Q: How can a nanobody grip a surface where oily side chains lie among polar groups that water already satisfies? The target is an NLPC/P60 domain endopeptidase from unclassified Caudoviricetes.

Target sequence: MIIPYHREKFNCAHYAVGRINEIYGANITIEDGQEWQSSFLPYMRKHFKPIKTPIDNCLVVMTNSSGGLHLGIYDRRHVAHNYSERTGGGSVIMSDMGTIRALYKRVRFYAYSKTV

Starting nanobody: QVQLQESGGGLVQAGGSLRLSCTTSGFNFRRYVLSWFRQAPGEEREFVGAILVGFNFEHYADSVKGRFTISRDNAKNTFYLQMNSLKTEDTAVYYCAAIGLFFLVSRASESDFYWGQGTQVTVSS

Predicted structure:
Amino acid sequence: MIIPYHREKFNCAHYAVGRINEIYGANITIEDGQEWQSSFLPYMRKHFKPIKTPIDNCLVVMTNSSGGLHLGIYDRRHVAHNYSERTGGGSVIMSDMGTIRALYKRVRFYAYSKTV
Amino acid sequence: QVQLQESGGGLVQAGGSLRLSCTTSGFNFRRYVLSWFRQAPGEEREFVGAILVGFNFEHYADSVKGRFTISRDNAKNTFYLQMNSLKTEDTAVYYCAAIGLFFLVSRASESDFYWGQGTQVTVSS
Repeated sequence: MIIPYHREKFNCAHYAVGRINEIYGANITIEDGQEWQSSFLPYMRKHFKPIKTPIDNCLVVMTNSSGGLHLGIYDRRHVAHNYSERTGGGSVIMSDMGTIRALYKRVRFYAYSKTV
Repeated sequence: QVQLQESGGGLVQAGGSLRLSCTTSGFNFRRYVLSWFRQAPGEEREFVGAILVGFNFEHYADSVKGRFTISRDNAKNTFYLQMNSLKTEDTAVYYCAAIGLFFLVSRASESDFYWGQGTQVTVSS
């Protein structure tokens, strides 16, 4: 395992935001640890537009039954995401949309908005 | 095309230090995991360490943690392995390698990496 999931320094938000920054030239910062959970949605609403049909490289926001957020990037009917395994560890994986919709209470797609 | 070439290997006494260099063809380091591997005679190639430049994140094998550090110089298209407190068990051929950040899937294999040719490091007692 080359680069494992790390709850504090390389979690799902780091991966997803990192891809957005590289793809779109954005400069989004994400906090170490889990504090991004409370601050990301207000920020996201300013710089992303909700879309009903996903497009490649869009942000995927997944909500579990407890209201916690998980982030990934859409790619050809899959989600690329840094996923923490229940057995410990974890890594960046690709999950098909059927699996994603079965695992999460809510799945939403957002396109990065260019600024004026 | 991605190309990598190691340099800086050699003979060093136990307890000493050595810095390896990986000169690259000039790809965007922020899009790749930059890594080092090593292979002792008769053994499988083993992971040494990697960095994700865009995330300020590093991961090292337990056997080298605290002794080895990866760094880079974007202007020179080069990244480094600084090896301190060397032990005879560190004797191996060292390889630099790179894999696309967006190619990082749970089942990445050695064939998914771009590899250097290797440089010998020998640690004598």

A: It has to repay the cost of displacing that water through fit and chemistry. Each step compares one replacement with the incumbent, the best design so far. However plausible, all structures and binding effects here are computed, not measured.

Q: What would you expect Leu52 to Ser, in the binder's CDR2 loop, to do to binding?

A: The starting design has no reliable placement on the target, so the leucine's partners are unknown. The replacement is predicted to weaken binding. The variant's placement is also uncertain, so contacts cannot explain why.

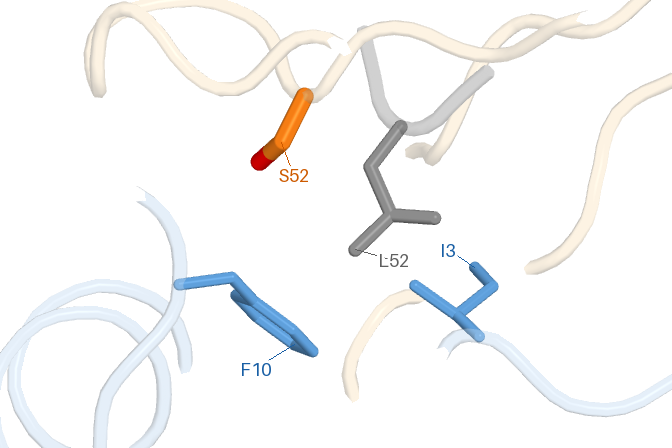
Leu52 to Ser, with the old side chain gray, the new one orange, and target residues Ile3 and Phe10 blue. Each close-up shows one of several predicted models, with close polar atoms joined by dashes; the description keeps to bonds found in a majority of the models.

Q: How does Val33 to Trp, in CDR1, rank against the incumbent?

A: The valine's contacts are likewise unknown. The incumbent is predicted to bind more strongly. Tryptophan is much bulkier, but without a dependable model of either complex, crowding is only a guess.

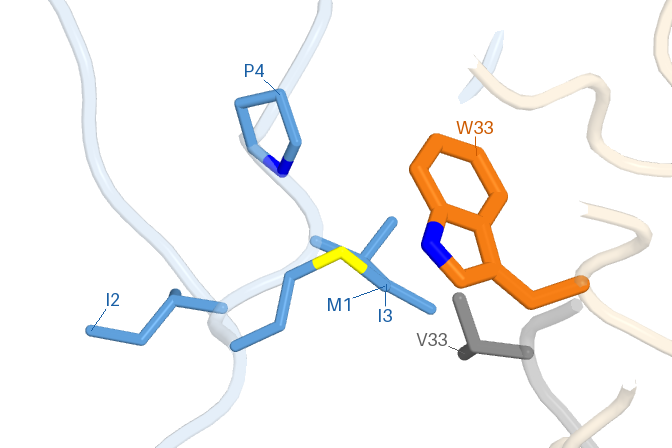
Val33 to Trp, with target residues Met1, Ile2, Ile3 and Pro4.

Q: What is the net effect of His59 to Ala in CDR2?

A: The histidine has no assignable partners either. The prediction is a net loss in binding, so the starting design stays. Alanine removes a polar ring, but neither complex is defined well enough to show its role.

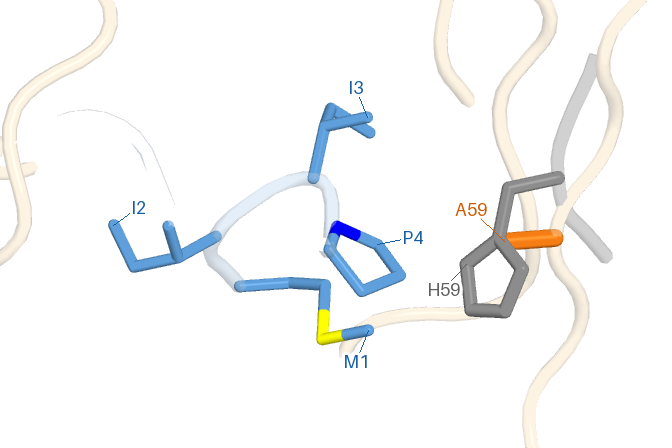
His59 to Ala, with target residues Met1 through Pro4.

Q: What might Gly54 to Tyr, in CDR2, do?

A: Glycine has no side chain, and its place on the target is unresolved. The replacement is predicted to strengthen binding and is carried forward. The binder now takes a defined position, with Tyr54 hydrogen bonding to target Asn21. The new side chain may anchor the loop while also limiting its flexibility.

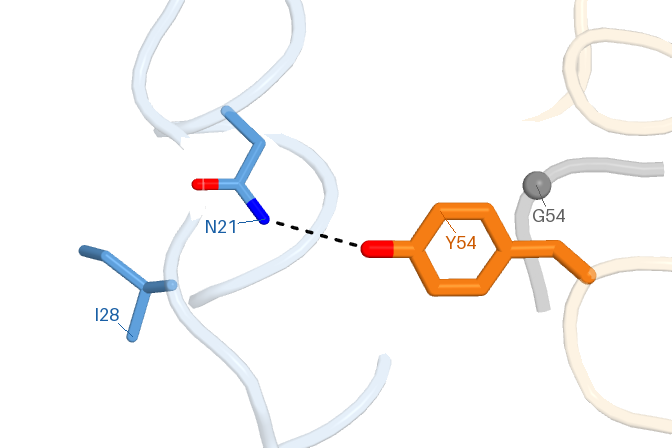
Gly54 to Tyr, with target residues Asn21 and Ile28.

Q: Which binds more strongly, the incumbent or a variant with Phe102 to Arg in CDR3?

A: Phe102 lies against Gly18, Arg19 and Glu22 on a target helix. The variant is predicted to be far stronger and becomes the incumbent. Arg102 makes a backbone hydrogen bond with Glu22. Binder Arg31 gives up its salt bridge to Glu22, instead touching target Gly25 and hydrogen bonding to Asn27 and the Ala26 backbone, while Tyr54 loses its bond to Asn21. Removing the ring may let the binder settle differently along the helix.

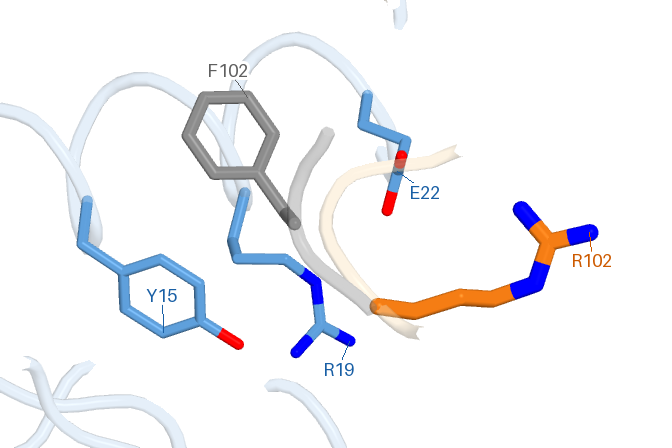
Phe102 to Arg, with the old binder laid onto the new pose and target residues Tyr15, Arg19 and Glu22 drawn.

Q: What is the net result of Leu101 to Pro, next door?

A: Leu101 rests on target Gly18 and Arg19 and has a backbone hydrogen bond with Glu22. A large loss is predicted. Proline only presses against Glu22, and Arg31 leaves the target's Gly25 to Asn27 loop for the Glu22 backbone. Proline lacks an amide hydrogen and restricts the backbone, which probably spoils both the bond and the fit.

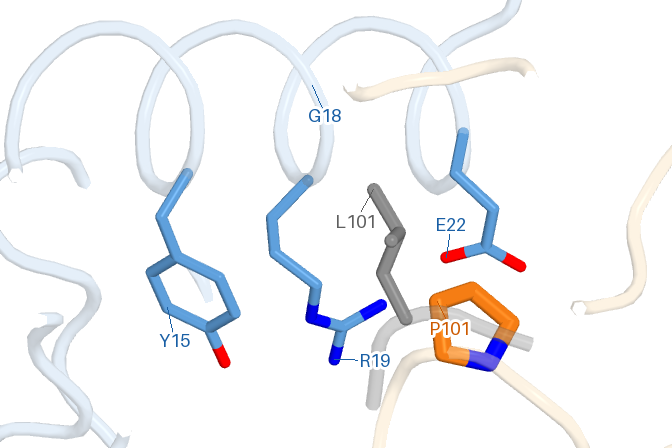
Leu101 to Pro, with target residues Tyr15, Gly18, Arg19 and Glu22.

Q: Would you expect Arg102 to Val to affect binding?

A: Arg102 contributes its backbone bond with target Glu22. Predicted binding stays about the same, so arginine remains. Valine preserves that bond and leans on target Arg19. This suggests that the earlier gain owes more to removing phenylalanine than to adding a positive charge.

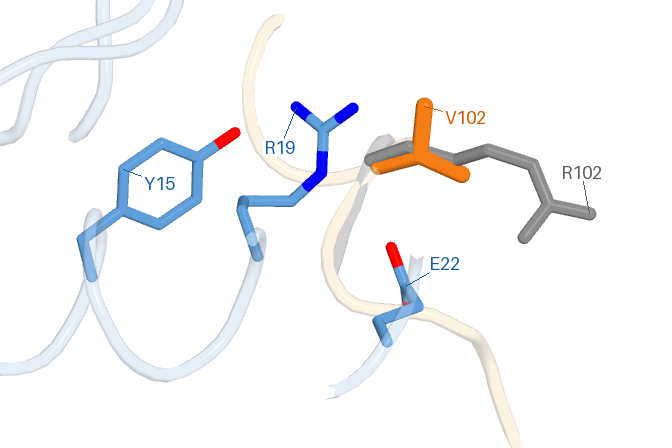
Arg102 to Val, with target residues Tyr15, Arg19 and Glu22.

Q: Where does Leu52 to Phe rank against the incumbent?

A: Leu52 now sits against target Ile3 and Phe10. The incumbent is predicted to bind far more strongly. Phenylalanine keeps Phe10 but loses Ile3, which binder Val33 picks up. The ring is probably too large for this space, despite suiting its nonpolar character.

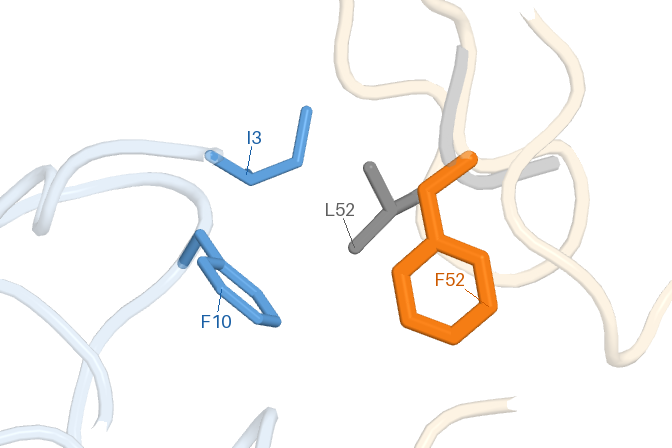
Leu52 to Phe, with target residues Ile3 and Phe10.

Q: On balance, what comes of Ile99 to Tyr in CDR3?

A: Ile99 only grazes target Met1. No net effect is predicted, and isoleucine stays. Tyrosine meets Met1 more fully, binder Phe47 reaches target Ile3, and Arg102 forms a salt bridge with Glu22. However, Val33 loses Met1, so the gains and the loss may cancel.

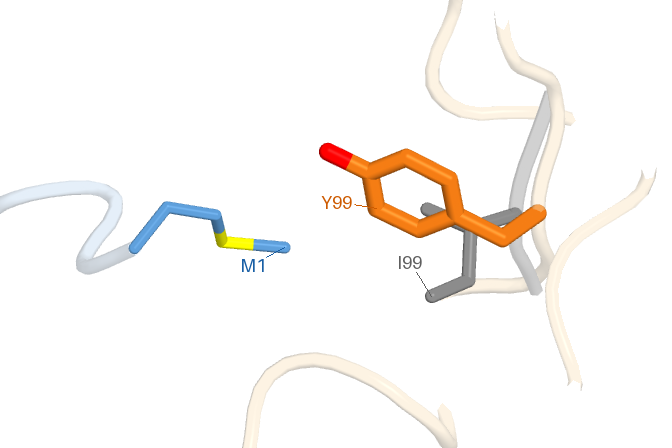
Ile99 to Tyr, with target residue Met1.

Q: What should Asn56 to Ile, in CDR2, do to binding?

A: Asn56 just brushes target Lys9. The replacement is expected to weaken binding. Isoleucine makes the same marginal contact, so the contacts leave this result unexplained.

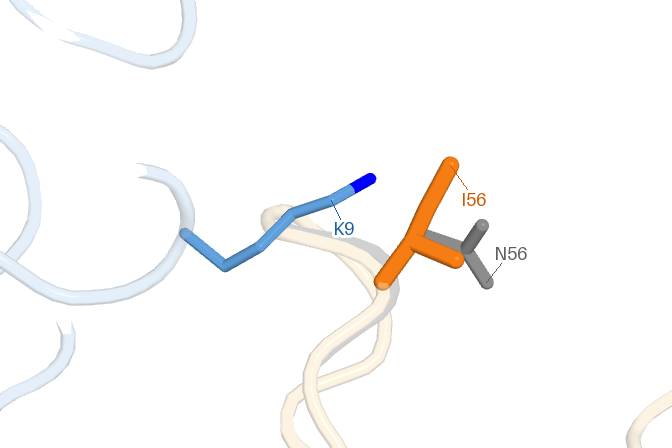
Asn56 to Ile, with target residue Lys9.

Q: How does Leu52 to Val compare with the incumbent?

A: The leucine contacts target Ile3 and Phe10. The variant appears stronger in the predictions and becomes the incumbent. Valine touches only Phe10, but binder Phe57 gains target Pro4. A compact nonpolar residue may let its neighbours approach more closely. Serine, though tried in an earlier background, suggests that smallness alone is insufficient.

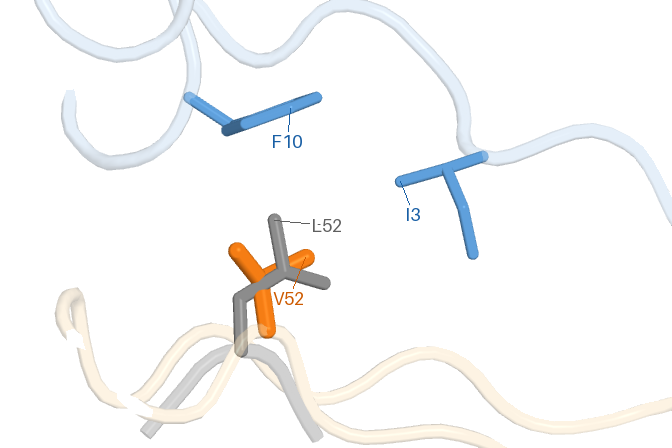
Leu52 to Val, with target residues Ile3 and Phe10.

Q: What is the overall effect of Phe55 to Ser in CDR2?

A: Phe55 nestles among target Phe10, His14, Gly18 and Ile30. A net loss is predicted. Serine still touches His14 and hydrogen bonds to the target's Lys9 backbone, while Tyr54 shifts toward His14 and Gly18, giving up its Asn27 bond and Ile28 packing. The new polar bond apparently cannot replace the surface that the ring buries.

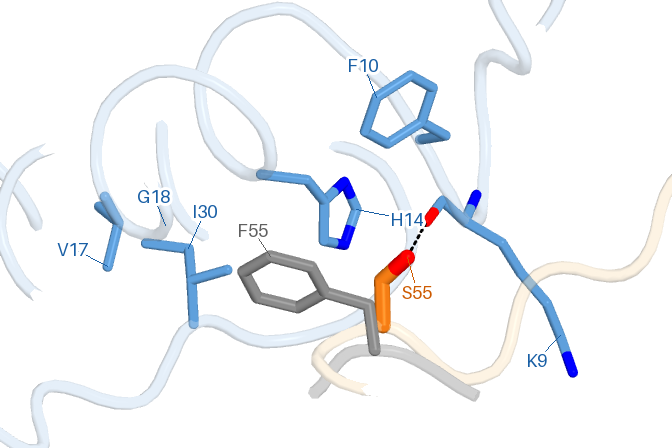
Phe55 to Ser, with target residues including Lys9, Phe10, His14, Gly18 and Ile30.

Q: What do you expect from Phe57 to Arg in the same loop?

A: Phe57 spans target Ile3, Pro4, His6, Lys9 and Phe10. Binding is predicted to weaken greatly. Arginine retains His6, Lys9 and Phe10 and hydrogen bonds to the Pro4 backbone, but loses Ile3. Binder Phe37 and Phe55 also part from Met1 and Phe10, respectively. A flexible cation probably fits poorly beside a lysine and these nonpolar groups.

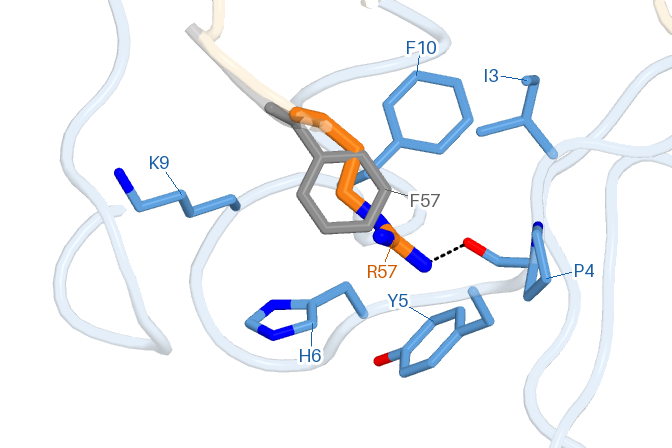
Phe57 to Arg, with target residues including Ile3, Pro4, His6, Lys9 and Phe10.

Q: Which ranks higher, Phe113 to Glu in CDR3 or the incumbent?

A: Phe113 lies against target Met1. The incumbent is far stronger in predicted binding. Glutamate finds no lasting partner on the target, and Arg31 loses its bonds to the Asn21 and Gly25 backbones. A carboxylate is likely a poor cover for methionine, and the disturbance seems to spread across the interface.

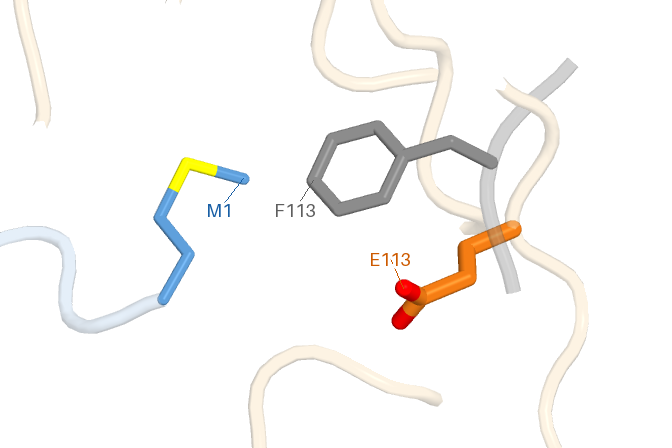
Phe113 to Glu, with target residue Met1.

Q: What net change follows from Phe55 to Tyr?

A: The original ring contacts target Phe10, His14, Gly18 and Ile30. The prediction is a loss in binding. Tyrosine keeps the packing except at Gly18, and hydrogen bonds to the His14 and Gly18 backbones. Fitting its hydroxyl in and stripping it of water may cost more than those bonds return.

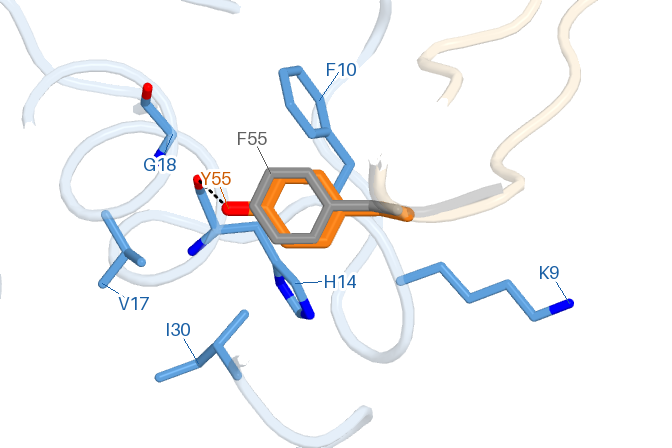
Phe55 to Tyr, with target residues including Phe10, His14, Gly18 and Ile30.

Q: Which design ranks best overall?

A: The one carrying Gly54 to Tyr, Phe102 to Arg and Leu52 to Val. It has a confidently modelled interface and is predicted to bind far better than the start.

Its sequence: QVQLQESGGGLVQAGGSLRLSCTTSGFNFRRYVLSWFRQAPGEEREFVGAIVVYFNFEHYADSVKGRFTISRDNAKNTFYLQMNSLKTEDTAVYYCAAIGLRFLVSRASESDFYWGQGTQVTVSS

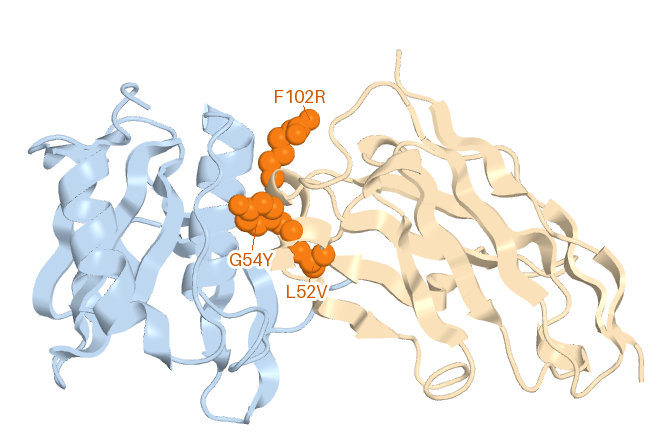
The whole final complex, with the target pale blue, the binder pale orange, and side chains that differ from the start as orange spheres.

Q: What does this target want from a binder?

A: The predictions favor nonpolar cover for the target's N-terminal stretch. Binder Phe113 surrounds Met1 together with Val33 and the framework residues Phe37 and Phe47. Phe57 spreads from Ile3 to Phe10, His59 meets Pro4, a compact Val52 touches Phe10, and Phe55 bridges Phe10 and the helix. Binder Leu104 and Val105 extend that cover around target Val92, though no step probes them.

Along the target's helix and following loop, the predictions favor hydrogen bonds involving backbone. Binder Leu101 and position 102, where arginine and valine serve about equally, hold Glu22, while the long polar side chains of Arg31 and Tyr54 engage the stretch from Asn21 to Ile28.

In the binder, they disfavor charged replacements for the rings at 57 and 113, proline at 101, phenylalanine at 52 or 102, serine at 52 or 55, and tyrosine at 55. Tryptophan at 33, isoleucine at 56 and alanine at 59 also rank lower, for less clear reasons. Where a nonpolar ring already fits well, the predictions favor keeping it over gaining a hydrogen bond.